# Editing a nanobody against ferrous iron transport protein A

The target is ferrous iron transport protein A from a Clostridiaceae bacterium.

Target sequence: MVPLTCIKPGEECKILRVVGKDNLRSHLKDMGFVPGSSIQLICANCDNVICKLKNTRIAIDQDIARKIMV

Starting nanobody, numbered sequentially along the chain: QVQLQESGGGLVQAGGSLRLSCAASGGTISDLASAWFRQAPGKAREFAAGITSRRDATDYEDSVKGRFTISRDNAKNTMYLQMNSLKPEDTAVYYCAAVEHKGIFIFDSSYEYKYWGKGTQVTVSS

Folding the sequences together gives this model.
């Protein structure tokens, strides 16, 4: 189990869980970041991650992306 | 307060190239997540390319990937869309759009973007 920020661009994996404070976890859950969902990393840099979740592109700060375990 | 102005549209033959510019004022382009959307006649506005704030993470709609390149010149406060190998189906009004940095957002949804240009017409003839 690793943070989303540790996978390589182009890789597809399943979300295992989301960690962090209740507000953040609830917001991520509402956007579809839930256990079992497939997520593909598109692009990442030092500050940002772009991923694909259910045909939408979601941009996420690195510190938030680290809370998404895959 | 942020204002966006597109330029660089026009008529071009299939296989040709154009570079669109989106000049920003009233804000700093590097602090904004930015994107190009396009709208062909009779169709919904669709995402073409986007670039995150600060550091340049980018993505593209599948039909333009490998042909279009989004970039930013922070010294000129301007975002660009380099369009190569143009096809007649690329004919559309191209809009630049931007929004203040968010920790997480739906990058390819037009509803996420607050600031919009008026659009520039790109017409690709066969």
């Amino acid at each position: 189990m690793v943070p989303l920020t540790c996978i390589k661009p182009g890789e597809e994996c399943k979300i295992l869980r989301v960690v962090g404070k209740d507000n953040l976890r609830s917001h991520l859950k509402d956007m579809g970041f839930v256990p079992g969902s497939s997520i593909q990393l598109i692009c990442a840099n030092c500050d940002n991650v772009i991923c694909k979740l259910k045909n939408t592109r979601i941009a996420i700060d690195q510190d938030i992306a680290r809370k998404i375990m895959v | 307060q942020v204002q966006l102005q597109e330029s660089g549209g026009g008529l071009v033959q299939a296989g040709g190239s154009l570079r669109l510019s989106c000049a920003a004022s009233g804000g700093t382009i590097s602090d904004l997540a930015s994107a190009w959307f396009r709208q062909a006649p009779g169709k919904a506005r669709e995402f073409a390319a986007g670039i995150t704030s600060r550091r340049d993470a980018t993505d593209y709609e599948d039909s333009v990937k490998g042909r279009f390149t989004i970039s930013r010149d922070n010294a000129k406060n301007t975002m660009y869309l380099q369009m190569n190998s143009l096809k007649p189906e690329d004919t559309a009004v191209y809009y630049c759009a931007a929004v203040e940095h968010k920790g997480i957002f739906i990058f390819d949804s037009s509803y996420e973007y607050k600031y919009w240009g008026k659009g520039t017409q790109v017409t690709v003839s066969s």

All structures and outcomes here are computed predictions, and none is an experimental measurement.

## 1. What does a hydroxyl do at position 105?

Phe105 to Tyr, in the nanobody's CDR3, ranks better and becomes the baseline. Both rings rest against the target's Ala59, with the same backbone hydrogen bond. The only new feature is a potentially repulsive approach of nanobody Lys65 to target Arg57, so the contacts leave the gain unexplained.

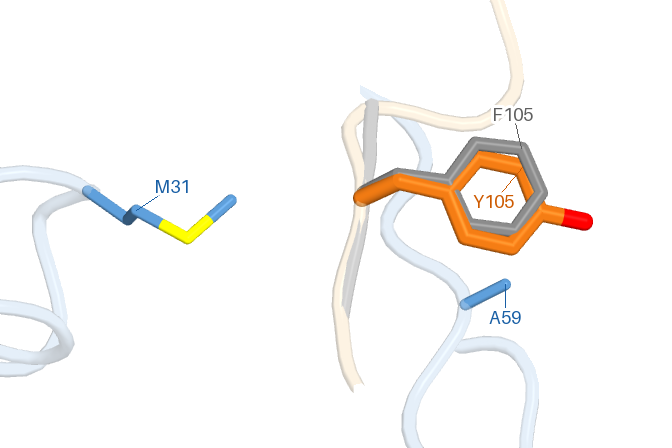
Phe105 to Tyr beside target Met31 and Ala59, with the old side chain gray, the new one orange and target residues blue. Here and below, any dashes link polar atoms that lie close in one sampled model; some don't hold up in repeat predictions, and the text doesn't count them.

## 2. Can isoleucine stand in for Phe107?

With Phe107 to Ile in CDR3, the design ranks worse. The ring spans target Ile50, Arg57, Ile58 and Ala59, whereas isoleucine keeps only Arg57. Nanobody Tyr60 and Asp108 also lose hydrogen bonds to that arginine. The broad ring probably both covers the patch and steadies its neighbors.

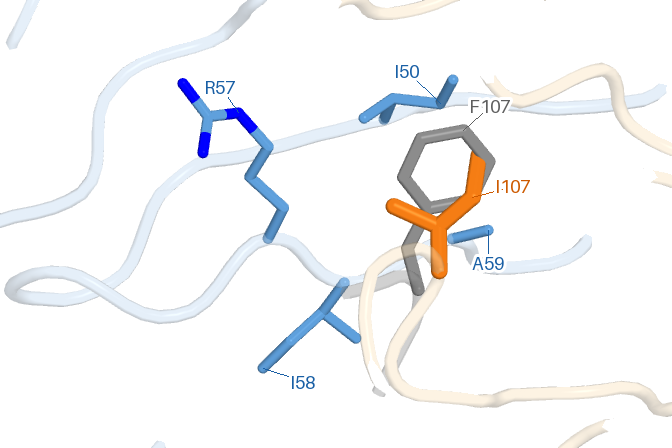
Phe107 to Ile, with target Ile50, Arg57, Ile58 and Ala59.

## 3. How does valine fit at position 57?

Ala57 to Val, in CDR2, ranks far worse. Valine keeps alanine's contact with target Ile50 and adds Cys43 and Asn45, but nanobody Asp59 slips off target Ile42 and Ile50, and nanobody Asp108 leaves target Thr56. Branching so near the backbone may make for an awkward fit.

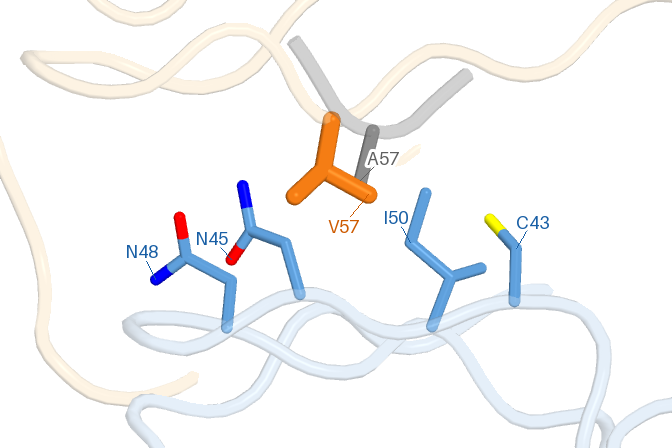
Ala57 to Val, with target Cys43, Asn45, Asn48 and Ile50.

## 4. What if Thr52 loses its methyl group?

Trimming CDR2's Thr52 to Ser gives a design that ranks worse. The hydrogen bond to target Asn48 survives, but both this residue and nanobody Asp59 lose touch with target Ile50. The methyl seems to supply useful nonpolar contact.

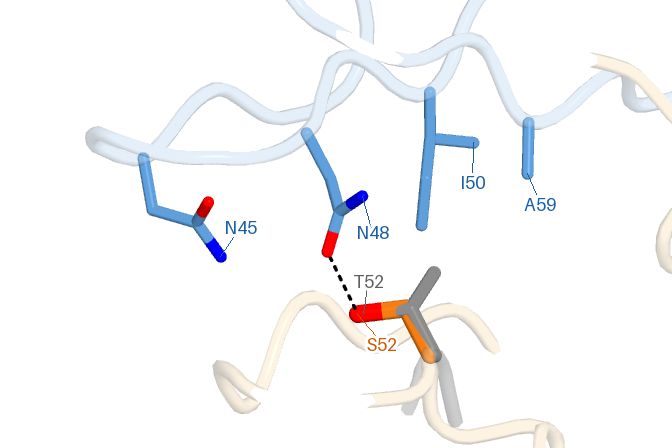
Thr52 to Ser, with target Asn45, Asn48, Ile50 and Ala59.

## 5. What does glycine do at position 33?

Ala33 to Gly ranks about the same, so the baseline stays. Neither version of this CDR1 residue makes lasting contact with the target.

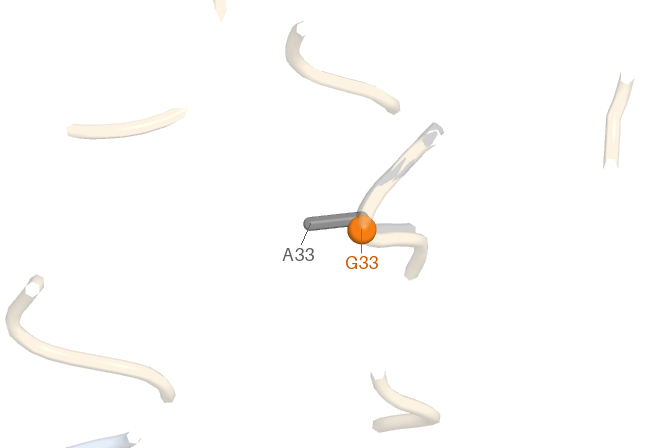
Ala33 to Gly, with no target residue near enough to draw.

## 6. And glycine at position 56?

Asp56 to Gly, in CDR2, ranks better and is carried forward. Both residues only graze target Asn45, but the neighboring nanobody Arg55 gains a backbone hydrogen bond to target Asp47. Glycine's flexibility may let the loop settle into that bond.

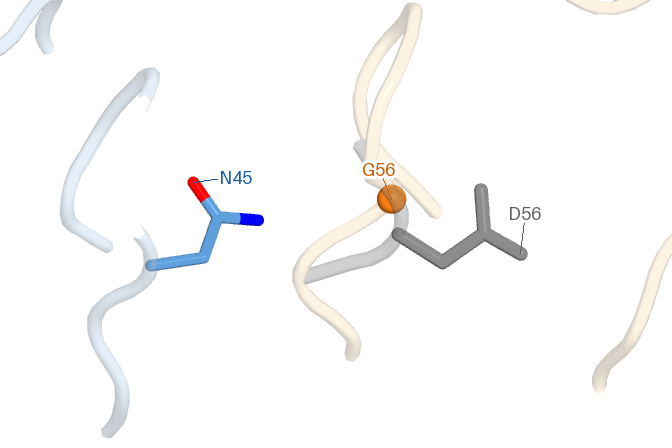
Asp56 to Gly, with target Asn45.

## 7. How does tyrosine compare with Lys102?

The design ranks worse after Lys102 to Tyr in CDR3. Either side chain just brushes target Asp61, and nanobody Arg54 even gains a salt bridge to it. These contacts don't explain the drop, though losing a positive charge near an aspartate could contribute.

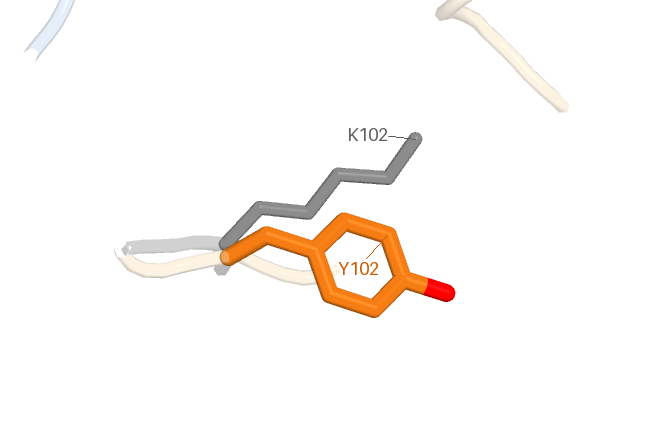
Lys102 to Tyr, with no target residue near enough to draw.

## 8. What happens with larger residues at 105 and 108?

Tyr105 to Trp and Asp108 to Glu, made together in CDR3, rank worse. Tryptophan retains the contacts with target Ala59. Glutamate still meets target Thr56 and keeps the hydrogen bond and salt bridge to target Arg57. The unchanged contacts offer no explanation, and neither edit can be blamed alone.

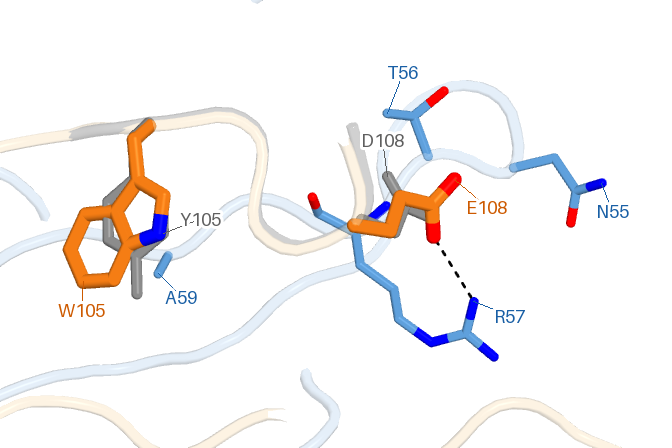
Tyr105 to Trp and Asp108 to Glu, with target Asn55, Thr56, Arg57 and Ala59.

## 9. What does reversing the charge at 55 do?

Arg55 to Glu, in CDR2, ranks about level with the baseline and is not kept. Both residues lie along target Asn45, Cys46 and Asp47, with a backbone hydrogen bond to Asp47. Glutamate brings a like charge near that aspartate at no evident cost, suggesting that charge matters little here.

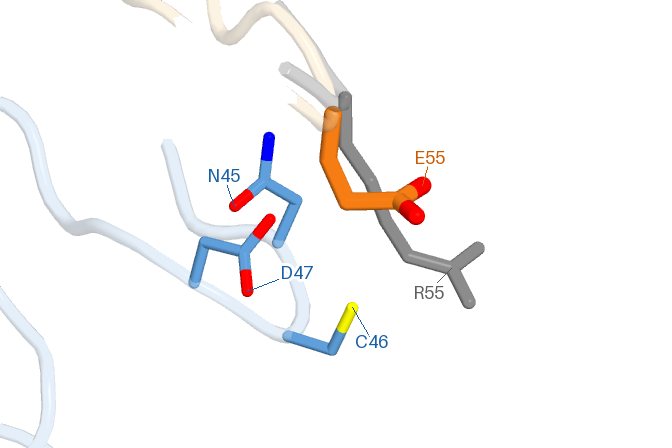
Arg55 to Glu, with target Asn45, Cys46 and Asp47.

## 10. How does arginine fare at position 105?

Changing the nanobody's Tyr105 to Arg ranks far worse. The backbone hydrogen bond to target Ala59 remains, but the packing against it disappears. A flexible, charged side chain is probably a poor substitute for a flat ring over alanine's methyl group.

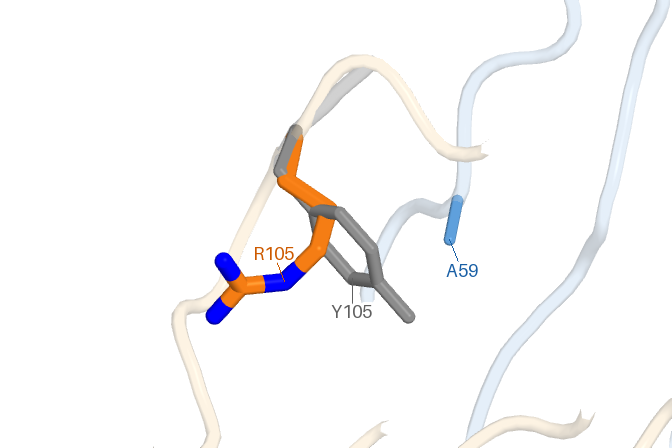
Tyr105 to Arg, with target Ala59.

## 11. What do two leucines do in CDR2?

Together, Arg55 to Leu and Ala57 to Leu rank better, and both enter the baseline. Leu55 gives up target Asn45 but keeps Cys46, Asp47 and the backbone hydrogen bond. Where alanine touched only target Ile50, Leu57 also reaches Cys43, Ala44, Asn45, Asn48 and Val49, although nanobody Asp59 loses target Ile42.

Leucine branches farther from the backbone than valine, which may let it spread over a surface that valine fits poorly. Neither leucine is tested alone, however, so the credit belongs to the pair.

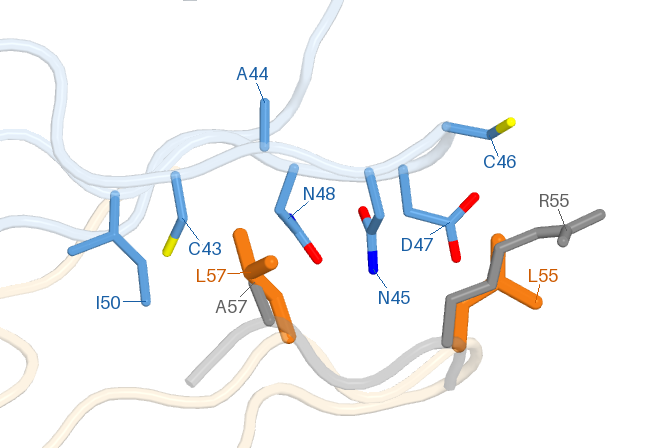
Arg55 to Leu and Ala57 to Leu, with target Cys43, Ala44, Asn45, Cys46, Asp47, Asn48 and Ile50.

## 12. What about isoleucine at 55 and arginine at 103?

Leu55 to Ile in CDR2 and Gly103 to Arg in CDR3 leave the ranking about unchanged, and neither is kept. Arginine preserves glycine's backbone bond to target Asp61, adds salt bridges to Asp61 and Asp63, and reaches Ile64. Isoleucine trades target Cys46 for Asn45 and loses the hydrogen bond to Asp47, while nanobody Ile104 leaves target Phe33. The gains and losses may cancel.

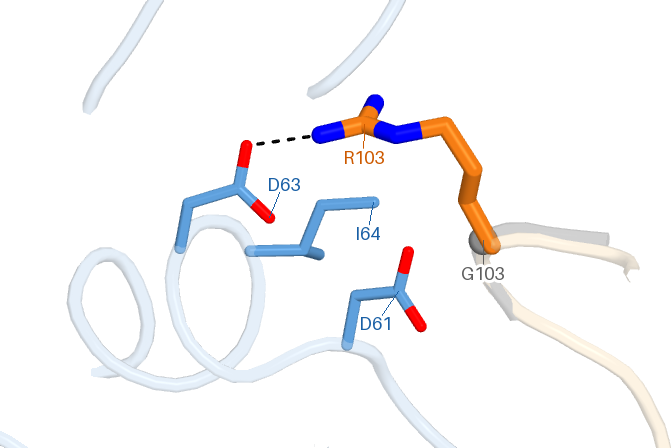
Gly103 to Arg, with target Asp61, Asp63 and Ile64.

## 13. What does a polar residue do at 106?

Ile106 to Thr, in CDR3, ranks much like the baseline, which stays. Isoleucine only skims target Met31, Thr56 and Arg57, and threonine does likewise, also brushing Ile58. With such light contact, polarity seems to matter little.

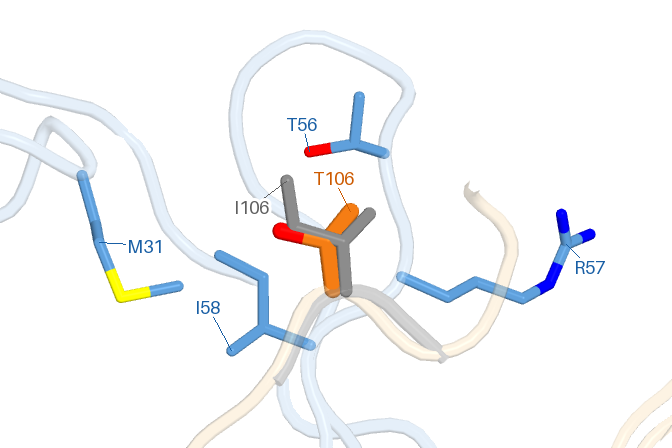
Ile106 to Thr, with target Met31, Thr56, Arg57 and Ile58.

## 14. What if bulk shifts from 104 to 103?

Gly103 to Met with Ile104 to Val, both in CDR3, ranks about the same and is set aside. Methionine keeps the backbone bond and adds packing against target Asp61 and Ile64. Valine holds target Met31 and Ile60 and gains Leu28, but loses Phe33 and Ile58. The nonpolar contact appears to be redistributed without net benefit.

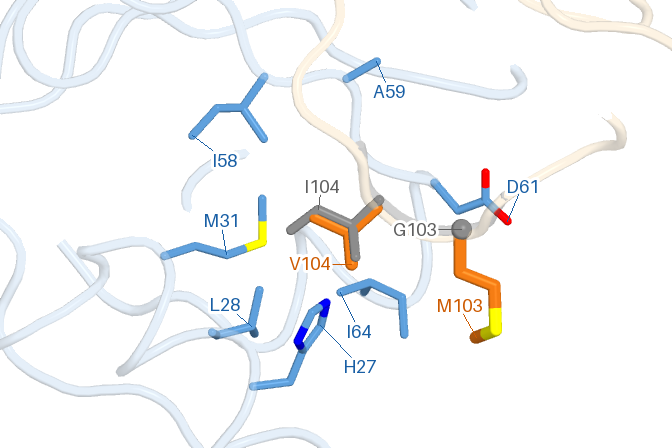
Gly103 to Met and Ile104 to Val, with target His27, Leu28, Met31, Ile58, Ala59, Asp61 and Ile64.

## 15. Does the size of residue 29 matter?

Ile29 to Val makes no real difference to the ranking and is not kept. Neither side chain at this CDR1 position engages the target consistently.

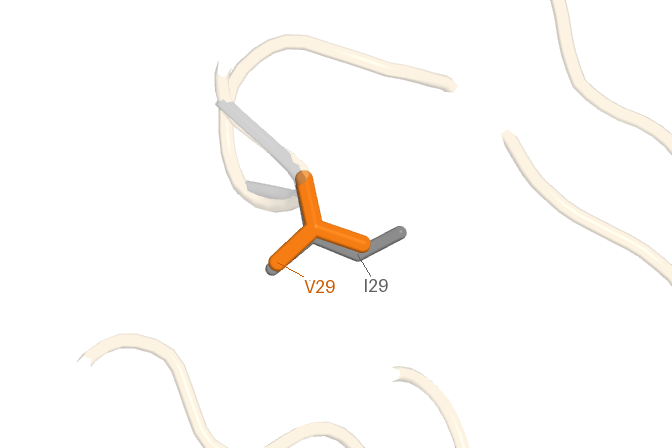
Ile29 to Val, with no target residue near enough to draw.

## 16. Can serine take the place of Tyr105?

Tyr105 to Ser in the nanobody ranks far worse. Like arginine, serine keeps the backbone bond to target Ala59 but loses the packing, and a new contact between nanobody Ile106 and target Met31 does not compensate. Serine also has a hydroxyl, so tyrosine's value probably depends on its ring.

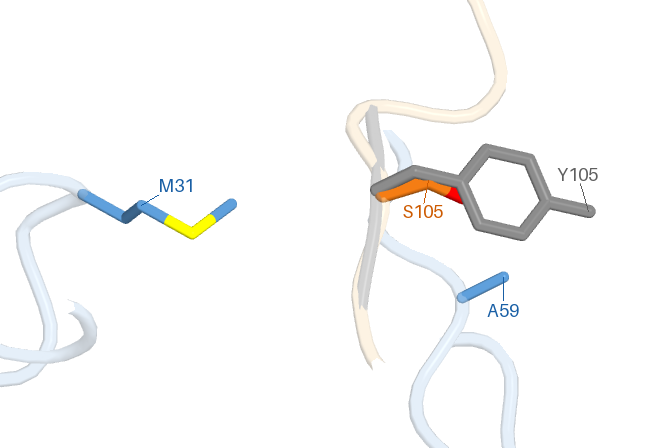
Tyr105 to Ser, with target Met31 and Ala59.

## What does this target want from a binder?

The best design comes from trial 11 and carries Arg55 to Leu, Asp56 to Gly, Ala57 to Leu and Phe105 to Tyr. It ranks far better than the start, and its interface is predicted with confidence.

Final sequence: QVQLQESGGGLVQAGGSLRLSCAASGGTISDLASAWFRQAPGKAREFAAGITSRLGLTDYEDSVKGRFTISRDNAKNTMYLQMNSLKPEDTAVYYCAAVEHKGIYIFDSSYEYKYWGKGTQVTVSS

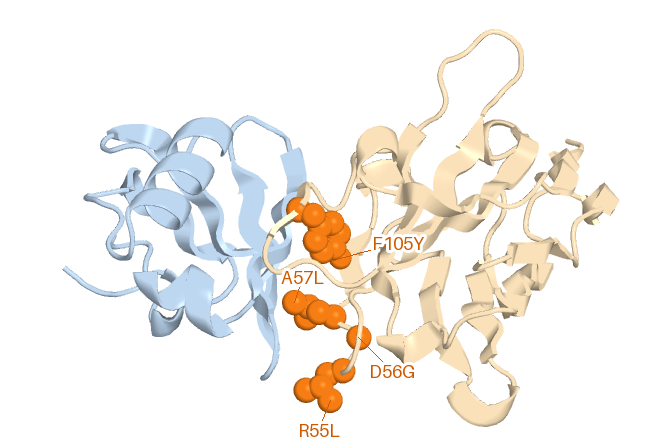
The final complex, with the target pale blue, the nanobody pale orange and side chains that differ from the start as orange spheres.

In CDR3, the predictions favor backbone hydrogen bonds from nanobody positions 103, 105 and 107 to target Asp61, Ala59 and Arg57, backed by nonpolar packing. That means tyrosine at 105, phenylalanine at 107 and an aliphatic residue at 104 against target Met31 and Ile60. Nanobody Asp59, Asp62 and Asp108 form salt bridges with target Arg57, though no trial removes those charges.

In CDR2, they favor threonine at 52 beside target Asn48, glycine at 56, and the leucine pair at 55 and 57 covering target Cys43 through Ile50.

Above all, the predictions argue against arginine or serine at nanobody position 105 and valine at 57. They also disfavor isoleucine at 107, serine at 52, tyrosine at 102, and Trp105 combined with Glu108. Extra contacts alone are not enough: designs with a larger residue at 103 gain contacts there yet rank no better.